# Mutating a minibinder against an Activator of Hsp90 ATPase 1 family protein

The target was an Activator of Hsp90 ATPase 1 family protein from Jeotgalicoccus, or possibly one domain of it.

Target sequence: MQVSYHTDHDSAYQKLITDVAARPDDIFPLLGTTLGVQQWFPELSVRGGDVITFGHGTQDEEDCEIFKYENPKVLHFEWYGGEIEFLLEENEDSSKIMLNQRLPLDTEYLSQDFGGWQHHFKSIKSIAEGGKALEMDMDEFEHTKKDIEANLDK

Starting binder: SFQERVRELAKKAAESAGDLSEEEREEAFKDAKSKILLRLFSIYMRNPDAFKDGISDEELIKIVERTIEDVKRKDNDKNVIKVLEKVRDSLKQ

The two are predicted to dock like this:
Amino acid sequence: MQVSYHTDHDSAYQKLITDVAARPDDIFPLLGTTLGVQQWFPELSVRGGDVITFGHGTQDEEDCEIFKYENPKVLHFEWYGGEIEFLLEENEDSSKIMLNQRLPLDTEYLSQDFGGWQHHFKSIKSIAEGGKALEMDMDEFEHTKKDIEANLDK
Amino acid sequence: SFQERVRELAKKAAESAGDLSEEEREEAFKDAKSKILLRLFSIYMRNPDAFKDGISDEELIKIVERTIEDVKRKDNDKNVIKVLEKVRDSLKQ
Repeated sequence: MQVSYHTDHDSAYQKLITDVAARPDDIFPLLGTTLGVQQWFPELSVRGGDVITFGHGTQDEEDCEIFKYENPKVLHFEWYGGEIEFLLEENEDSSKIMLNQRLPLDTEYLSQDFGGWQHHFKSIKSIAEGGKALEMDMDEFEHTKKDIEANLDK
Repeated sequence: SFQERVRELAKKAAESAGDLSEEEREEAFKDAKSKILLRLFSIYMRNPDAFKDGISDEELIKIVERTIEDVKRKDNDKNVIKVLEKVRDSLKQ
């Protein structure tokens, strides 16, 4: 997994890139369907190409608008004042997957959210290649969070 | 850590499922544990303060109940549901 960061006056950004030994048509259902997304992010549900919901049926329920739903190439949606964009590019019998994330600089727990999406991105690769979602190692997660914080302060 | 607590709860719940084979208990233990932890992590990544004093029995019951409903809706794996229900019931003691 390749990771890069940048900031502007308003927001922080991360970009994640990996190769996946599966075709885009086999990967996109993991992103764009409720059954698929809940294999790596149980709190999310997907309603058509319009809305991704966090915590459906709970008091913490939050709807996130889908900006673009182009199966099997693009899933782009609002995320807590920022955005998540998945881009899938076919390369023979494999794919290059990119995740672009933006969050406002004043986002509470910004580095933790970035670190969570890095973990989810690795789980997506594992599942798409015939594996399972990765269990979180909390010590590794705290280390990743500190690395993100250090990179964003530059 | 909530990870160790969830592992111990799921292990004890699976060991008490006497009507399952040992292989079925081991598979259901691993799956129930992983499903609970994945949901807890999804919440923790959004709000680490939710668990700053550890996770309460009440909070964990809510997570386990939601996990049961998810498994029933998706594949209705009866072995996993049995272990999850035993985790829930042990927390309500």

All structures and changes in binding described here were computed, not measured.

## 1. K74L

K74L was predicted to strengthen binding over the starting design and became the reference. In binder helix 3, the lysine had rested against target L35 and Q38 and hydrogen-bonded to Q38. Leucine kept only the L35 contact, which probably suited a nonpolar side chain. Binder R73 also reached L35, and binder D31 gained a salt bridge to target K132.

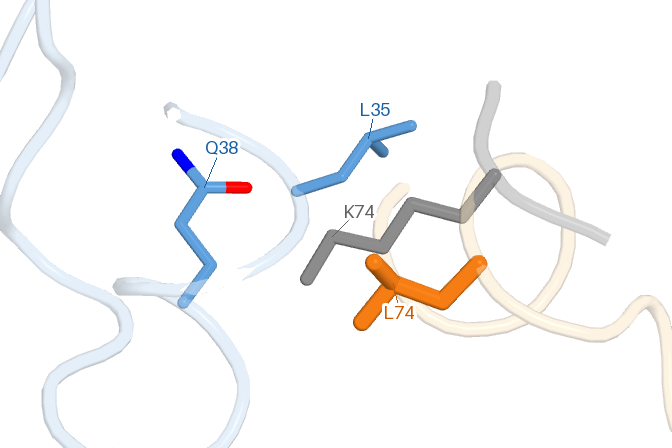
K74L beside target L35 and Q38, with the old side chain gray, the new one orange and target residues blue. Dashes in these pictures mark polar contacts in a single prediction; some don't hold up in repeat predictions, and the text doesn't count them.

## 2. S34P

Computed binding went down with S34P, and the reference stood. The helix 2 serine had hydrogen-bonded to target E135, whereas proline only lay against it. The lost bond and proline's tendency to disrupt helices could both have contributed.

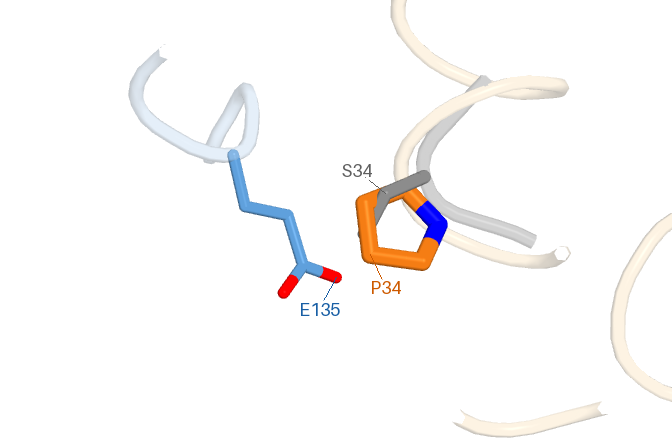
S34P beside target E135.

## 3. K86I

K86I ranked level with the reference and was not kept. Neither lysine nor isoleucine made a lasting target contact from this helix 4 position.

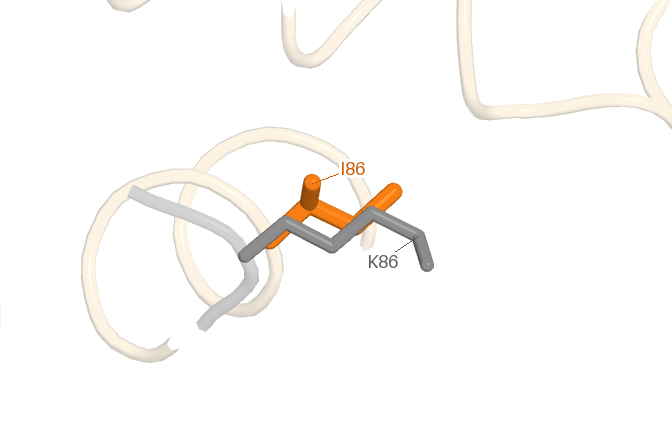
K86I, with no target residue near enough to draw.

## 4. R39G

R39G was predicted to weaken binding and was dropped. From helix 2, arginine had packed against target P42, hydrogen-bonded to its backbone and formed a salt bridge with target E43. Glycine only grazed E43. Binder I43, Y44 and R46 also lost packing contacts, suggesting that the damage spread along the helix.

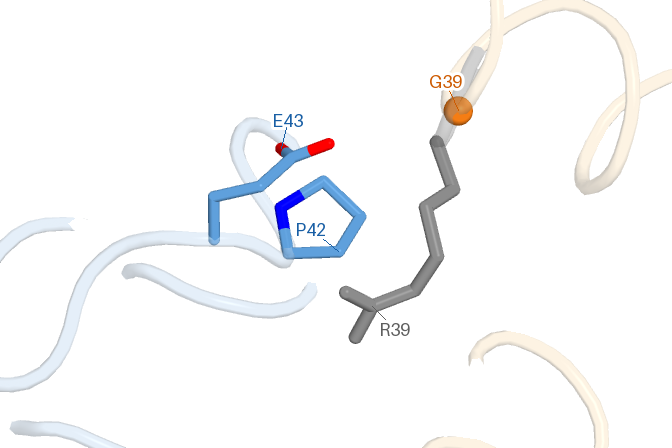
R39G with target P42 and E43.

## 5. N47H

The N47H candidate ranked better and became the reference, retaining K74L. The loop asparagine had no stable partner, but histidine settled against target F54 and D60. Its larger ring appeared to reach surface that asparagine had left unused.

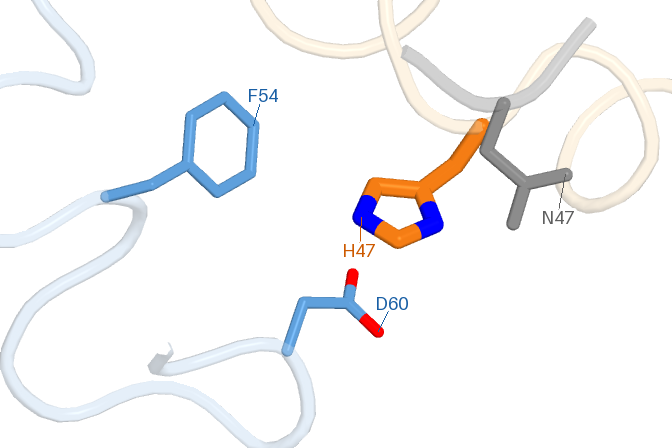
N47H next to target F54 and D60.

## 6. D31N

D31N left computed binding essentially unchanged and was not adopted. The salt bridge from this helix 2 position to target K132 became a hydrogen bond. Binder E27 gained its own salt bridge to K132, which may have compensated.

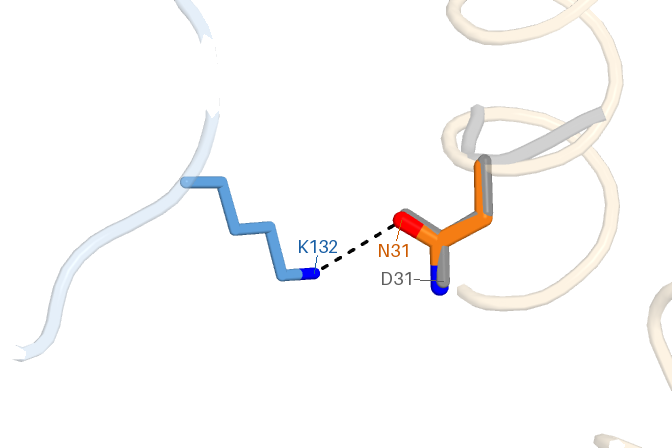
D31N beside target K132.

## 7. R66Y

With R66Y, predicted binding weakened, so the reference stayed. The helix 3 arginine had formed a salt bridge with target E43 and a hydrogen bond to the backbone of target H56. Tyrosine merely brushed target T58, and losing those two polar links was a likely cost. Binder Y44 gained a hydrogen bond to target E142, but other losses included the salt bridge from binder R46 to target D113.

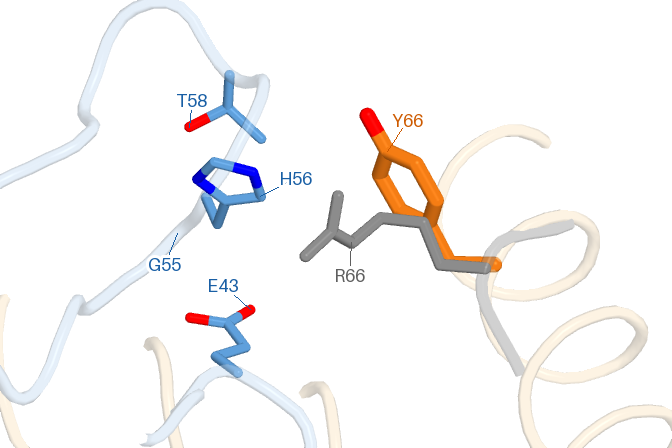
R66Y with target E43, G55, H56 and T58.

## 8. R66H/D70K

R66H/D70K ranked far worse and was discarded. In helix 3, histidine lost the arginine's links to target E43 and H56. Lysine packed against and hydrogen-bonded to target Q38, which aspartate had hardly reached. The loss at position 66 echoed candidate 7, though neither mutation was tested alone.

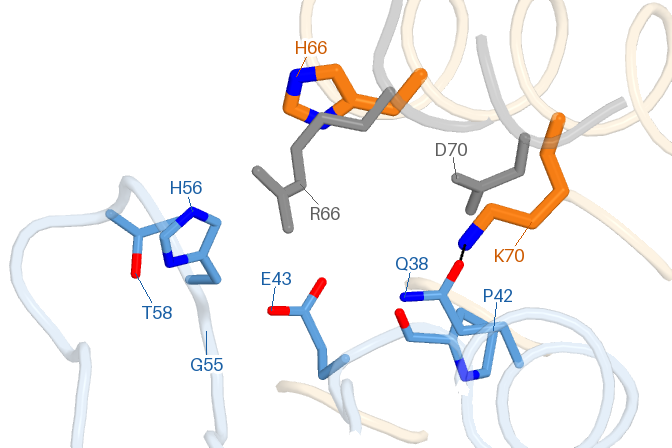
R66H/D70K with target residues including Q38, P42, E43 and H56.

## 9. I43E/P48K

Computed binding fell sharply for I43E/P48K, which was not kept. Binder I43, in helix 2, had leaned on target E43. The new glutamate made a backbone hydrogen bond there but brought two negative charges together. In the loop, lysine kept proline's contact with target Y109 but lost target Q112. Binder M45 also shifted from target F41 and W117 toward Q112 and F141. Repulsion and altered packing were both plausible causes.

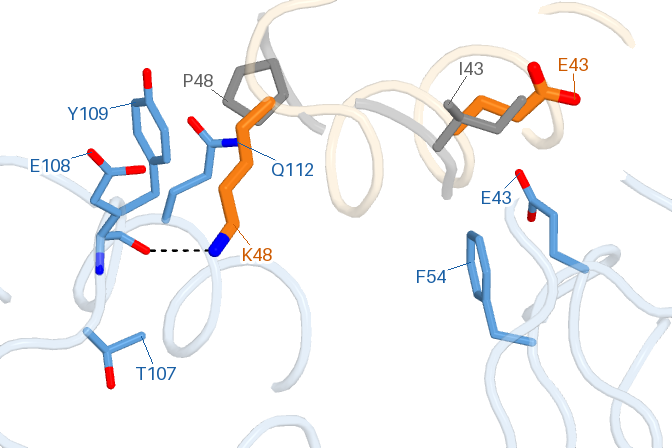
I43E/P48K with target residues including E43, Y109 and Q112.

## 10. R39W/D49Y

R39W/D49Y was predicted to weaken binding greatly and was rejected. Tryptophan still lay against target P42 and E43 but lacked arginine's polar bonds, and binder R66 also lost its salt bridge to E43. In the loop, tyrosine removed a negative charge near target E108 and traded a hydrogen bond to target Y109 for packing. Losing both bridges to E43 may have dominated, but the pair left this unresolved.

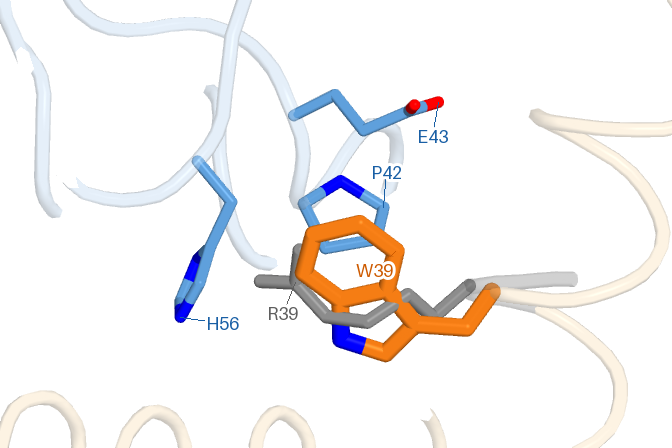
R39W beside target P42, E43 and H56.

## 11. E59K/D70T

Computed binding went up with E59K/D70T, and both helix 3 mutations joined the reference. Position 59 had no persistent target contact before or after, and threonine, like aspartate, only skimmed target Q38. Elsewhere, binder M45 gained a backbone hydrogen bond to target Q112 and binder L74 reached target Q39, while binder R39 lost its hydrogen bond to target P42 and binder R73 left target L35. These mixed changes did not clearly explain the gain.

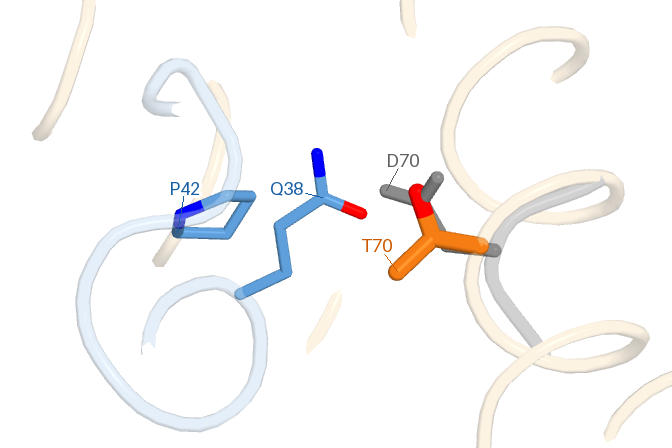
D70T with target Q38 and P42.

## 12. E4A

E4A made no appreciable difference to predicted binding, and the reference stood. Neither side chain engaged the target consistently from helix 1.

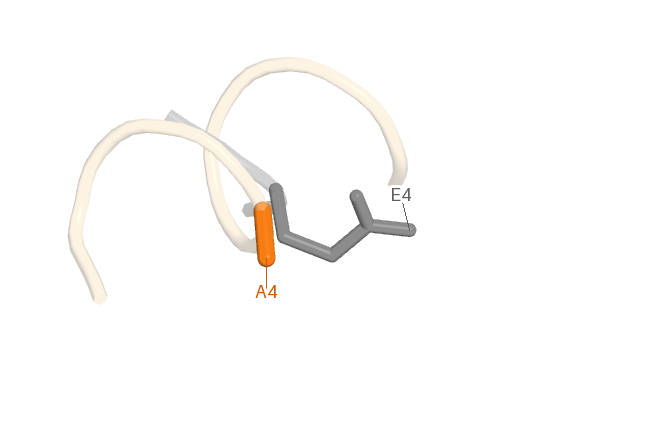
E4A, with no target residue within drawing range.

## 13. K30E

K30E ranked about the same and was set aside. The helix 2 lysine had no regular target partner. Glutamate placed a negative charge near target E135, apparently at little cost.

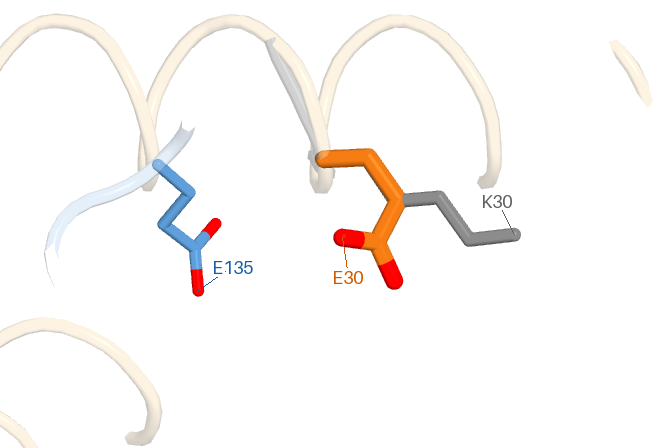
K30E near target E135.

## 14. L37P/R66K

The L37P/R66K candidate ranked worse and was dropped. Proline in helix 2 lost leucine's packing against target E135, and binder S34 lost its hydrogen bond there. Lysine preserved the salt bridge to target E43 but not the bond to target H56. Binder F2 and Q3 also lost contacts with target M138. Helix distortion, lysine's more limited hydrogen bonding, or both could have been responsible.

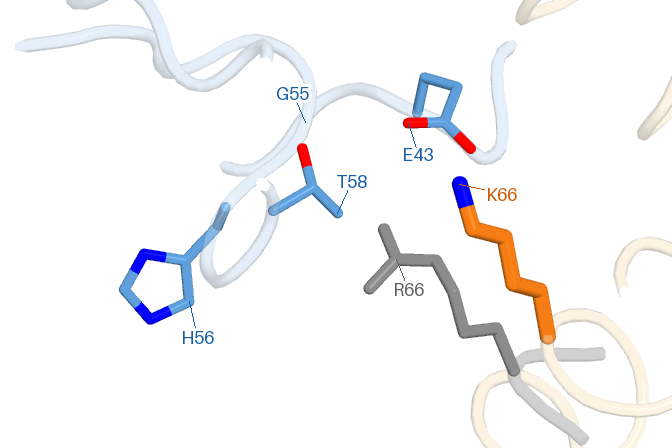
R66K with target E43, G55, H56 and T58.

## 15. R73A

Computed binding held steady with R73A, which was not carried forward. Alanine gave up the hydrogen bond from helix 3 to target Q38 and scarcely reached target L35, so that bond seemed dispensable.

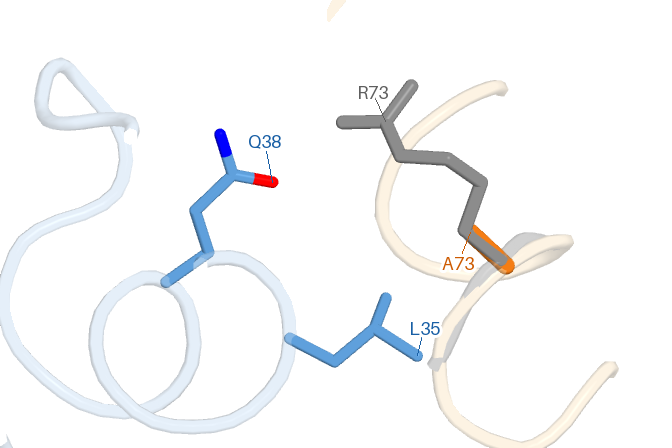
R73A beside target L35 and Q38.

## 16. A50K

A50K ranked alongside the reference and did not replace it. Lysine formed a salt bridge to target D60 from a previously unengaged loop position. The cost of desolvating and ordering a flexible side chain may have cancelled the benefit.

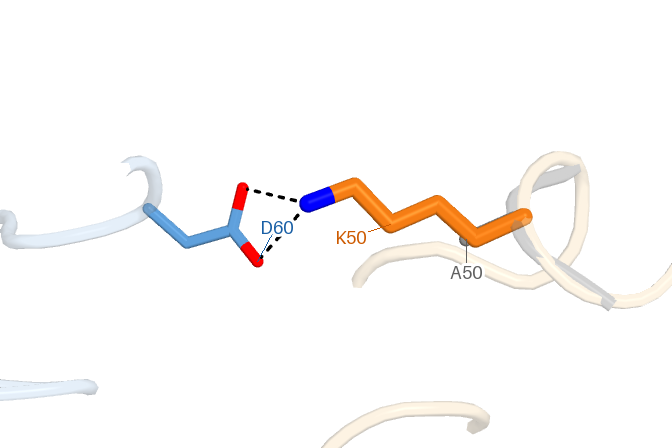
A50K next to target D60.

## 17. H47F/L74K

H47F/L74K was predicted to weaken binding, leaving the reference in place. Phenylalanine kept the loop's packing against target F54 and D60, while the restored lysine touched target Q39 but not L35. Binder F2 lost contact with target M138, and binder M45 with target D113. A penalty for removing leucine would agree with candidate 1, but H47F may also have contributed.

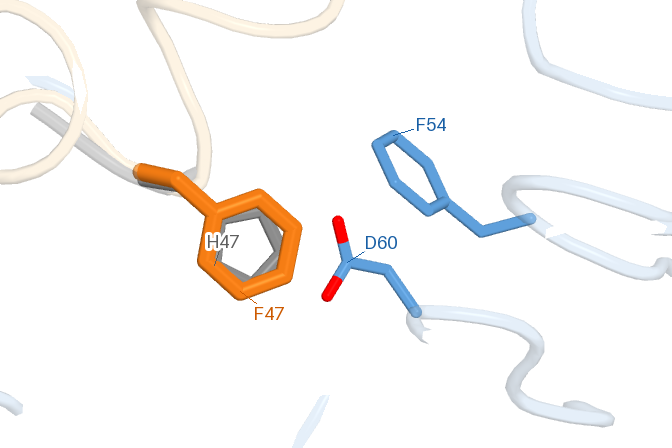
H47F with target F54 and D60.

## The final design and what the predictions favored

The best design was candidate 11, carrying N47H/E59K/D70T/L74 in place of the original residues, the last from K74L. It ranked far better than the start, with a confidently predicted interface.

Final sequence: SFQERVRELAKKAAESAGDLSEEEREEAFKDAKSKILLRLFSIYMRHPDAFKDGISDEKLIKIVERTIETVKRLDNDKNVIKVLEKVRDSLKQ

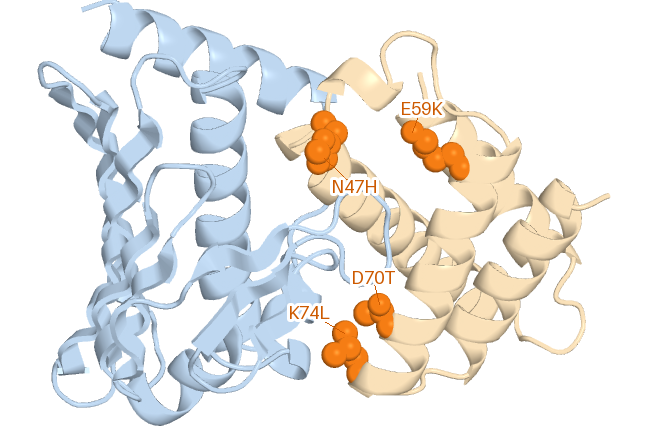
The final complex, with the target pale blue, the binder pale orange and the mutated side chains as orange spheres.

Binder helix 2 carried most of the modelled interface. Its L38 lay against target W40 and P42, while its F41, Y44 and M45 covered a surface including target W117, H120, M138 and F141. Binder R46 packed against target F54, W79 and Y80 and paired with D113. These binder positions were never mutated, so the case for large nonpolar or aromatic residues beside that arginine rested on contacts alone.

Around this core, the predictions favored arginines at binder positions 39 and 66, both paired with target E43. They also favored histidine at binder 47, against target F54 and D60, and leucine at binder 74, against target L35. Binder K59 and T70 were supported only as a pair. The mutations tried at binder positions 4, 30, 31, 50, 73 and 86 were neutral, even when a salt bridge was added. The predictions disfavored candidates that replaced either of those two arginines, put proline into helix 2, or placed an acid at binder 43 beside target E43, although several of these changes were seen only in double mutants.